Interviewer: What is the target, and where does the binder sit on it?

Designer: It is an anti-sigma factor antagonist from Amycolatopsis. A 73-residue minibinder lies across a patch of its helices and loops, where hydrophobic side chains mix with charged ones. Every structure and outcome here is computed, and none rests on a binding measurement.

Interviewer: The target sequence is: MRVGHPAPGTAVVEVSGEVDLATAPRLAEVVEARMRSTVGLVIVDLRKTTFLGVAGLRVLIRSKLLAAGAGKDFYVDPGSAPTVRRLFALFPLDCVRPGAAEGLTEIPLPRPAEQP

The starting binder, our first reference, is: MLKEKIKKLYKEVIELLKEIKKLGGKEKKVKKEIKKYLDEADKFKKEGDEDGVFMVLEAIRAALEEYKEKLKK

How do they meet?

Designer: Mainly through the binder's second and third helices. The second faces target E18, L21, F51 and the stretch from G53 to A55. The third faces target V54, R86, L90 and F91. In the loop between them, binder D49 forms a salt bridge with target R58.

Interviewer: The first mutant combines E40Q and A63S. How does it fare?

Designer: It comes out far behind in the prediction. In the reference, binder E40 on helix 2 rests against target L21, G53 and V54 and hydrogen bonds to the backbone of V54 and A55. Binder A63 on helix 3 touches target R86. The mutant cannot be placed reliably. Neutral glutamine may hold those backbone groups less well than a carboxylate, but either mutation could be responsible.

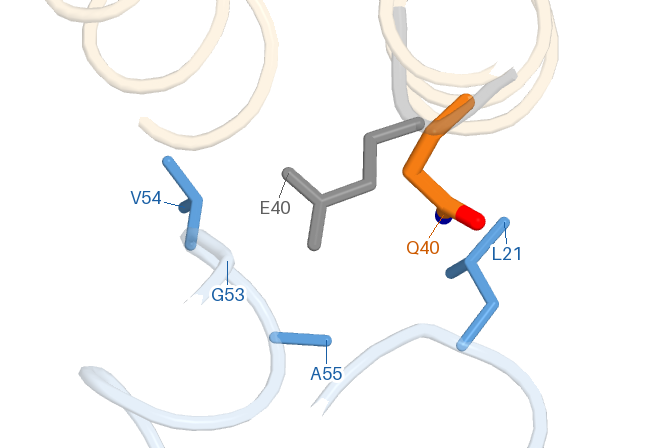
E40Q is overlaid near target L21, G53, V54 and A55, with the old side chain gray, the new one orange and target residues blue. These views use one predicted model apiece and draw its polar contacts as dashes; the text follows the consensus of the predictions, so the two can differ.

Interviewer: What about E40D alone?

Designer: That is a large predicted loss. The binder shifts, and its D40 makes no lasting contact with the target. Aspartate keeps the charge but is one carbon shorter, which suggests that reaching the backbone of target V54 and A55 takes the full length of glutamate.

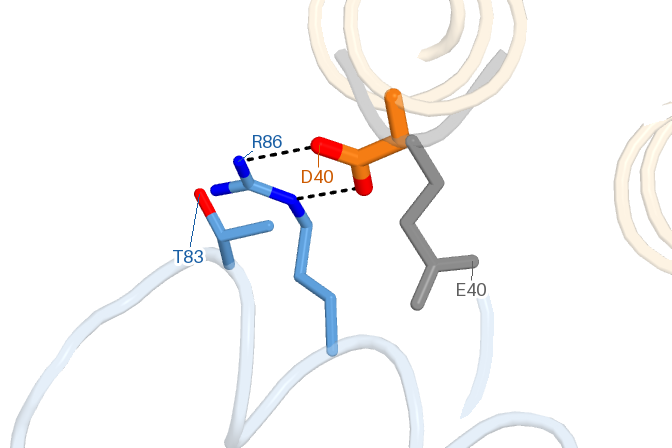
E40D is shown with the binders superimposed, alongside target T83 and R86.

Interviewer: And D39E, one position earlier?

Designer: Predicted binding is sharply reduced, and the binder's placement becomes uncertain. Binder D39 has no persistent target contact in the reference, so the contacts do not explain why this small extension costs so much.

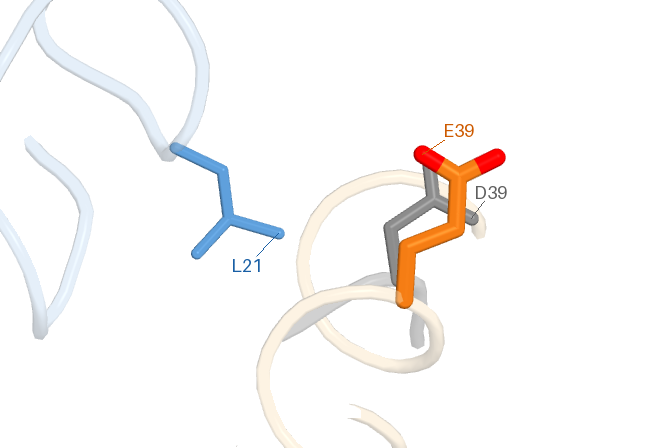
D39E is overlaid on the reference beside target L21.

Interviewer: How do E58K and A59S do together on helix 3?

Designer: They are predicted to destabilize the complex greatly. Binder E58 lies against target F91, whereas K58 finds no steady partner. Binder A59 grazes target R86, L87 and L90, while S59 grazes F91 and I107 instead. The binder moves, and its E40 leaves target L21. The charge reversal, the added hydroxyl near leucines, or both may drive this.

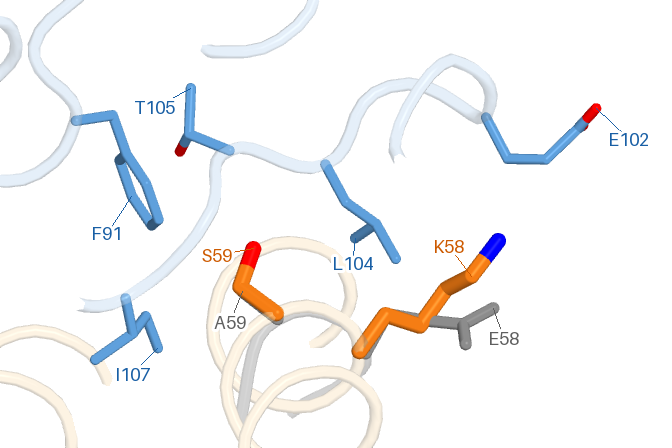
E58K and A59S are shown with the binders superimposed, near target F91, E102, L104, T105 and I107.

Interviewer: What happens with K36D and Y37G?

Designer: The pair brings a heavy predicted loss. In the reference, binder K36 forms a salt bridge with target E18, and both K36 and Y37 lean on target F51. The mutant has no dependable binding arrangement. Aspartate plausibly repels E18, while glycine removes an aromatic ring and may loosen helix 2.

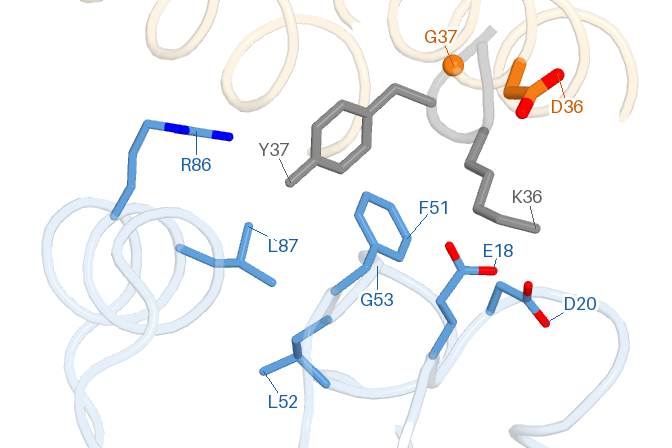
K36D and Y37G are overlaid near target residues including E18, D20 and F51.

Interviewer: And D51V with V56M?

Designer: This mutant also falls far behind in the prediction. Both positions are on helix 3, where binder D51 skims target R58 and V56 sits against target V54. The new contacts cannot be trusted. Removing an acid near arginine could hurt, as could fitting a longer methionine into valine's space.

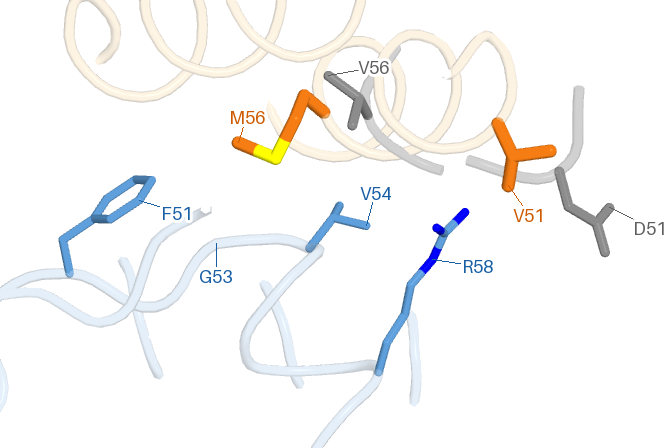
D51V and V56M appear with target F51, G53, V54 and R58.

Interviewer: Suppose E40Q is paired with E66Q.

Designer: That is predicted to diminish binding severely, and no clear placement emerges. It neutralizes both the binder acid that meets the target backbone and the one, E66, that pairs with target R86. Both mutants containing E40Q fare badly, which fits a need for charge there, though neither isolates it.

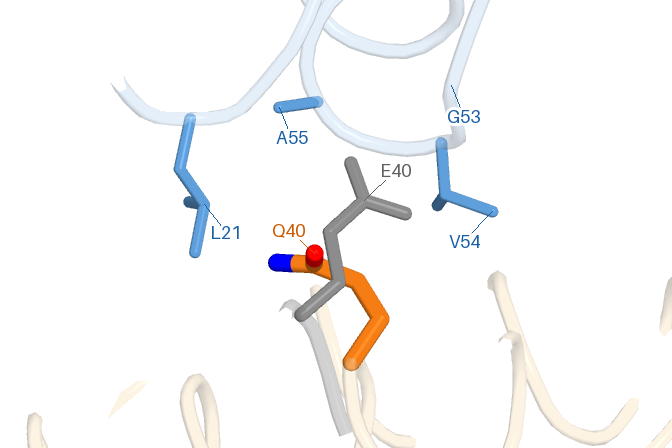
E40Q is shown among target L21, G53, V54 and A55.

Interviewer: What does A63W do?

Designer: Predicted binding is essentially unchanged, so the reference keeps alanine. Binder W63 lies against target R86, just as A63 does. There seems to be room for a large ring, but it finds no additional partner.

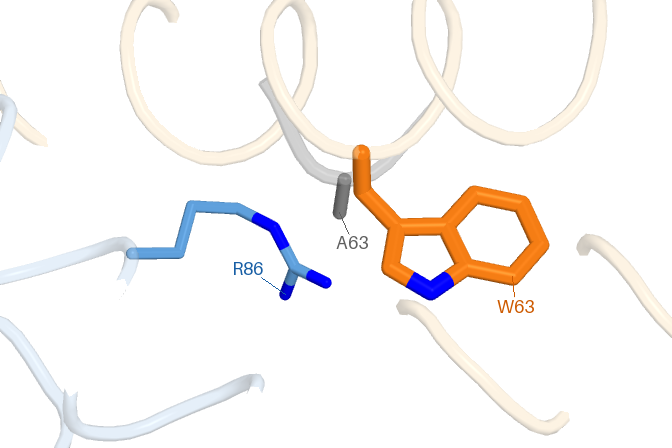
A63W is shown beside target R86.

Interviewer: And A63E at the same position?

Designer: It produces a large predicted loss. An acid next to target R86 might look attractive, yet the binder no longer settles convincingly on the site. Since tryptophan is tolerated, size alone is an unlikely cause. Extra negative charge close to binder E66 is one possibility.

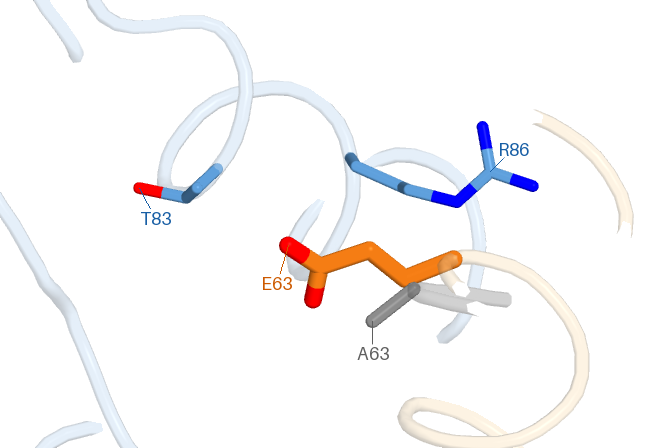
A63E appears with target T83 and R86.

Interviewer: What about K72L, near the end of helix 3?

Designer: It comes out ahead in the prediction and becomes the reference. Neither lysine nor leucine makes steady contact with the target here, but elsewhere binder E33 now rests against target F51. The benefit is presumably indirect, perhaps through how the binder's helices sit together.

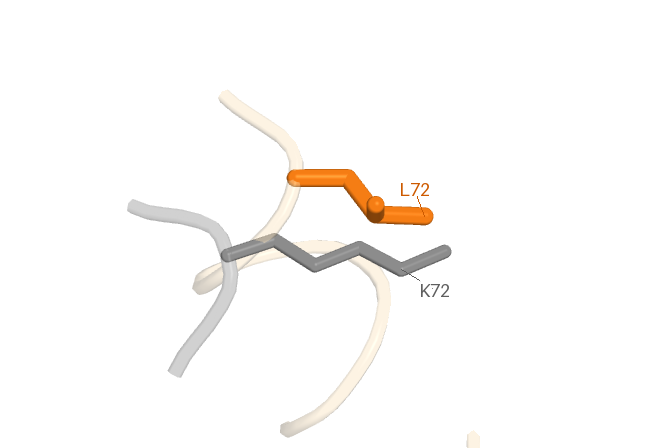
K72L is shown with no target residue close enough to draw.

Interviewer: On that background, how do E40D and E66H fare?

Designer: Predicted binding is greatly reduced, with no trustworthy docking arrangement. The mutations alter the binder residues that bond to the target backbone at V54 and A55 and pair with target R86. E40D is damaging by itself in the starting design, so it may suffice here, and the histidine's share is unknown.

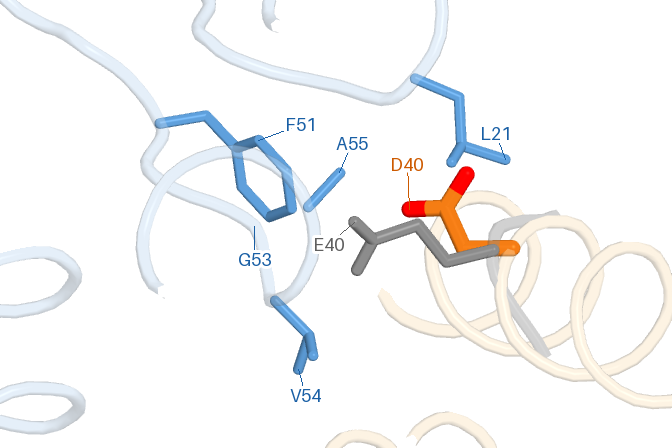
E40D is overlaid near target L21, F51, G53, V54 and A55.

Interviewer: What comes of E27D with F44W?

Designer: A predicted gain, and both join K72L in the reference. On helix 2, binder F44 contacts only target V54, while W44 spreads across V54, A55 and R58. Binder K32 also gains a salt bridge to target E18, although binder A62 loses target L90. The broader ring plausibly suits both the small hydrophobic residues and the arginine. Loop position 27 has no steady target contact either way, making tryptophan the likelier contributor, but no mutant separates them.

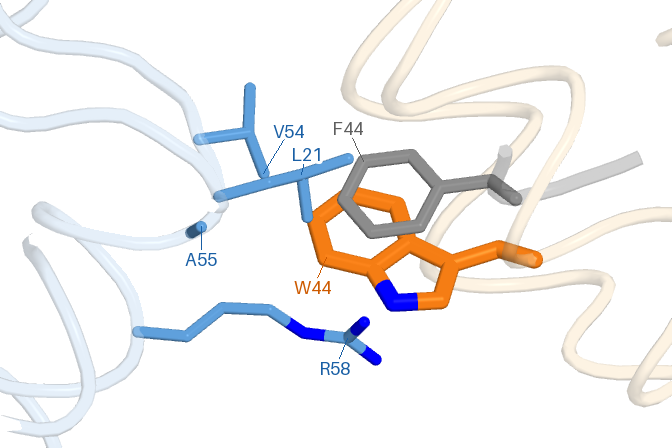
F44W is shown with target L21, V54, A55 and R58.

Interviewer: How about Y37L together with D39E?

Designer: They are predicted to destabilize the complex strongly. In the reference, binder Y37 presses against target F51, and D39 only brushes target L21. Where the mutant sits is unresolved. Losing the aromatic pairing may matter, but D39E carries its own penalty in the starting design.

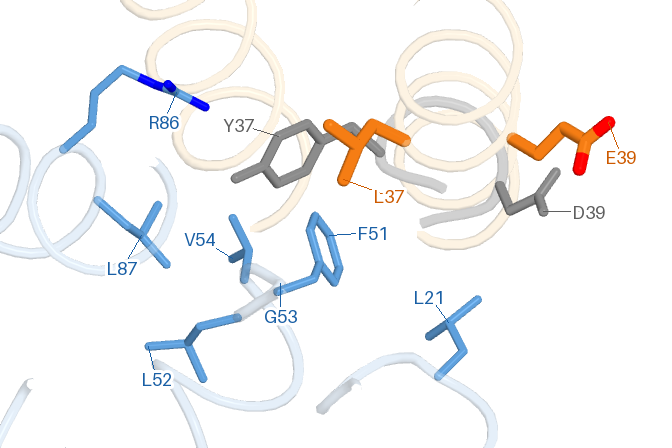
Y37L and D39E are overlaid near target residues including L21, F51 and R86.

Interviewer: What does G52A do, early in helix 3?

Designer: It lands far behind in the prediction. Binder G52 lightly touches target R58, and alanine brushes V54 as well. Binder W44 trades target V54 for L21, while binder A62 and A63 pick up target L90 and R86, respectively. The added methyl may crowd the fit around V54, and the new contacts apparently do not compensate.

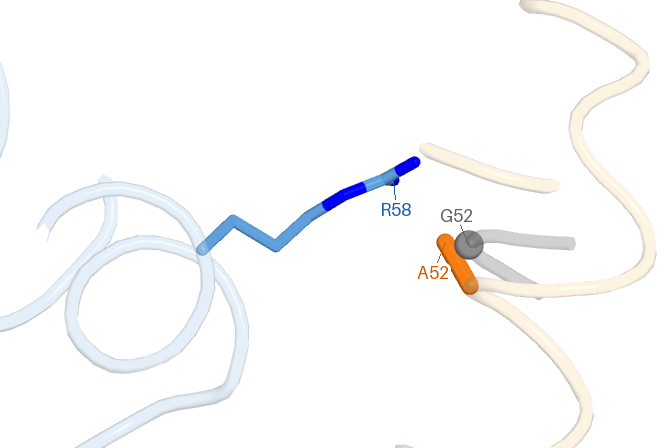
G52A is shown next to target R58.

Interviewer: And A59Q, further along that helix?

Designer: Predicted binding is reduced, though less steeply. Binder A59 just skims target V54, L87 and L90, whereas glutamine lies against L87 and hydrogen bonds to the backbone of target L52. Binder Y37 gains a hydrogen bond to target R86, and binder A62 regains target L90. However, binder K32 loses target E18, binder E40 loses target G53, and binder W44 again swaps target V54 for L21. The longer side chain seems to make its contacts at the expense of the fit along helix 2.

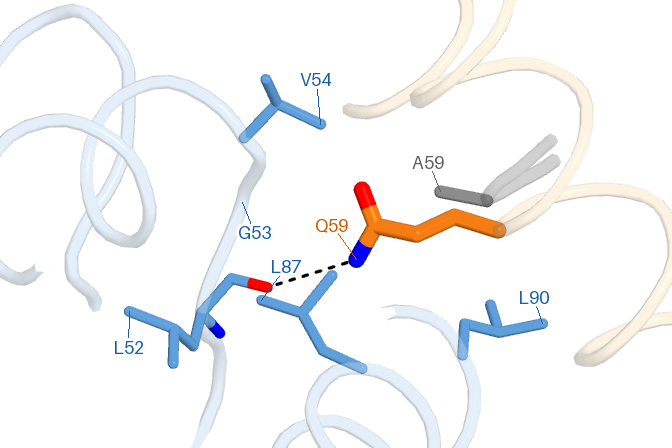
A59Q appears among target L52, G53, V54, L87 and L90.

Interviewer: What does Y37L do by itself?

Designer: It is predicted to diminish binding greatly, leaving the binder without a reliable position. This isolates the replacement of the tyrosine that meets target F51. Leucine is hydrophobic and suits helices, so the missing ingredient is probably tyrosine's flat ring, its reach or its hydroxyl.

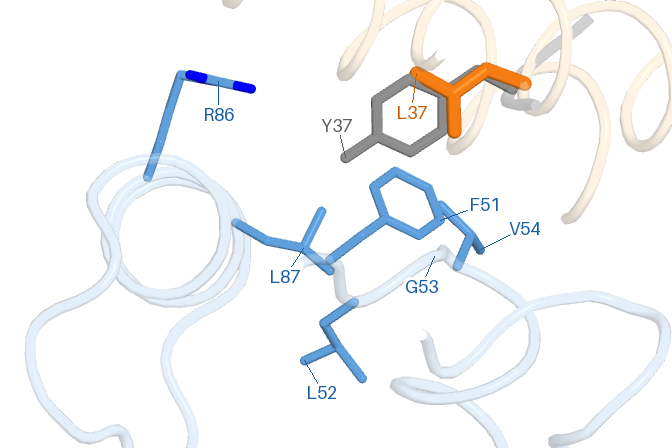
Y37L is overlaid near target residues including F51, L52, R86 and L87.

Interviewer: And E33A with E66A?

Designer: That pair is a predicted loss. In the reference, binder E33 touches target F51 and T83, and both glutamates form salt bridges with target R86. Binder A33 keeps only F51, and A66 scarcely reaches R86. Removing the arginine's charge partners is the likely cause, though their separate contributions are unknown.

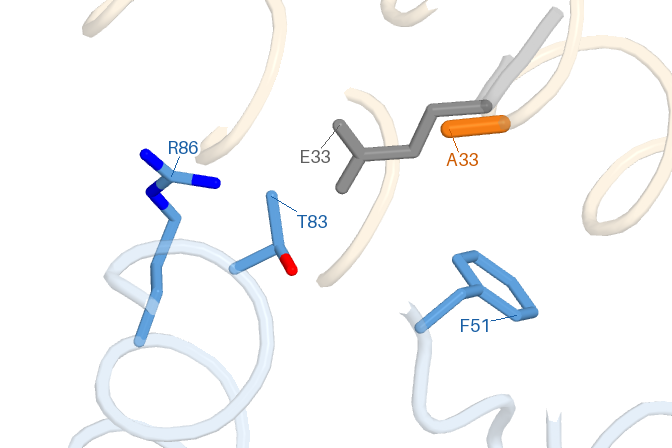
E33A is shown with target F51, T83 and R86.

Interviewer: Which design is best overall?

Designer: The one carrying E27D, F44W and K72L, which comes out far ahead of the start in the prediction and has a confidently modelled interface.

Its sequence is: MLKEKIKKLYKEVIELLKEIKKLGGKDKKVKKEIKKYLDEADKWKKEGDEDGVFMVLEAIRAALEEYKEKLLK

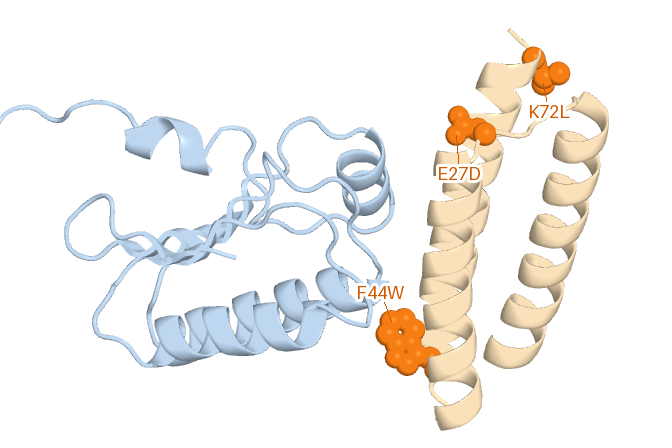
The final complex shows the target in pale blue and the binder in pale orange, with the side chains from E27D, F44W and K72L as orange spheres.

Interviewer: So what does this target want from a binder?

Designer: On binder helix 2, the predictions favor glutamate at 40 to reach the backbone of target V54 and A55, and tyrosine at 37 against target F51. They also favor tryptophan at 44 across target V54, A55 and R58, with the caveat that it arrives alongside E27D. Binder M55 and V56 add hydrophobic contact around target V54, and leucine at binder position 72 appears to help indirectly.

Around that center, the favored design matches charges: binder K32 and K36 with target E18, K36 also with target D20, binder D49 with target R58, and binder E33 and E66 with target R86.

The predictions favor keeping binder G52 and A59 small and retaining D39, while position 63 accepts alanine or tryptophan. They disfavor shortening E40, replacing Y37 with leucine, putting glutamate at 63, or removing the acids at 33 and 66 together. New contacts seem to be worth little when they disturb the fit around target V54.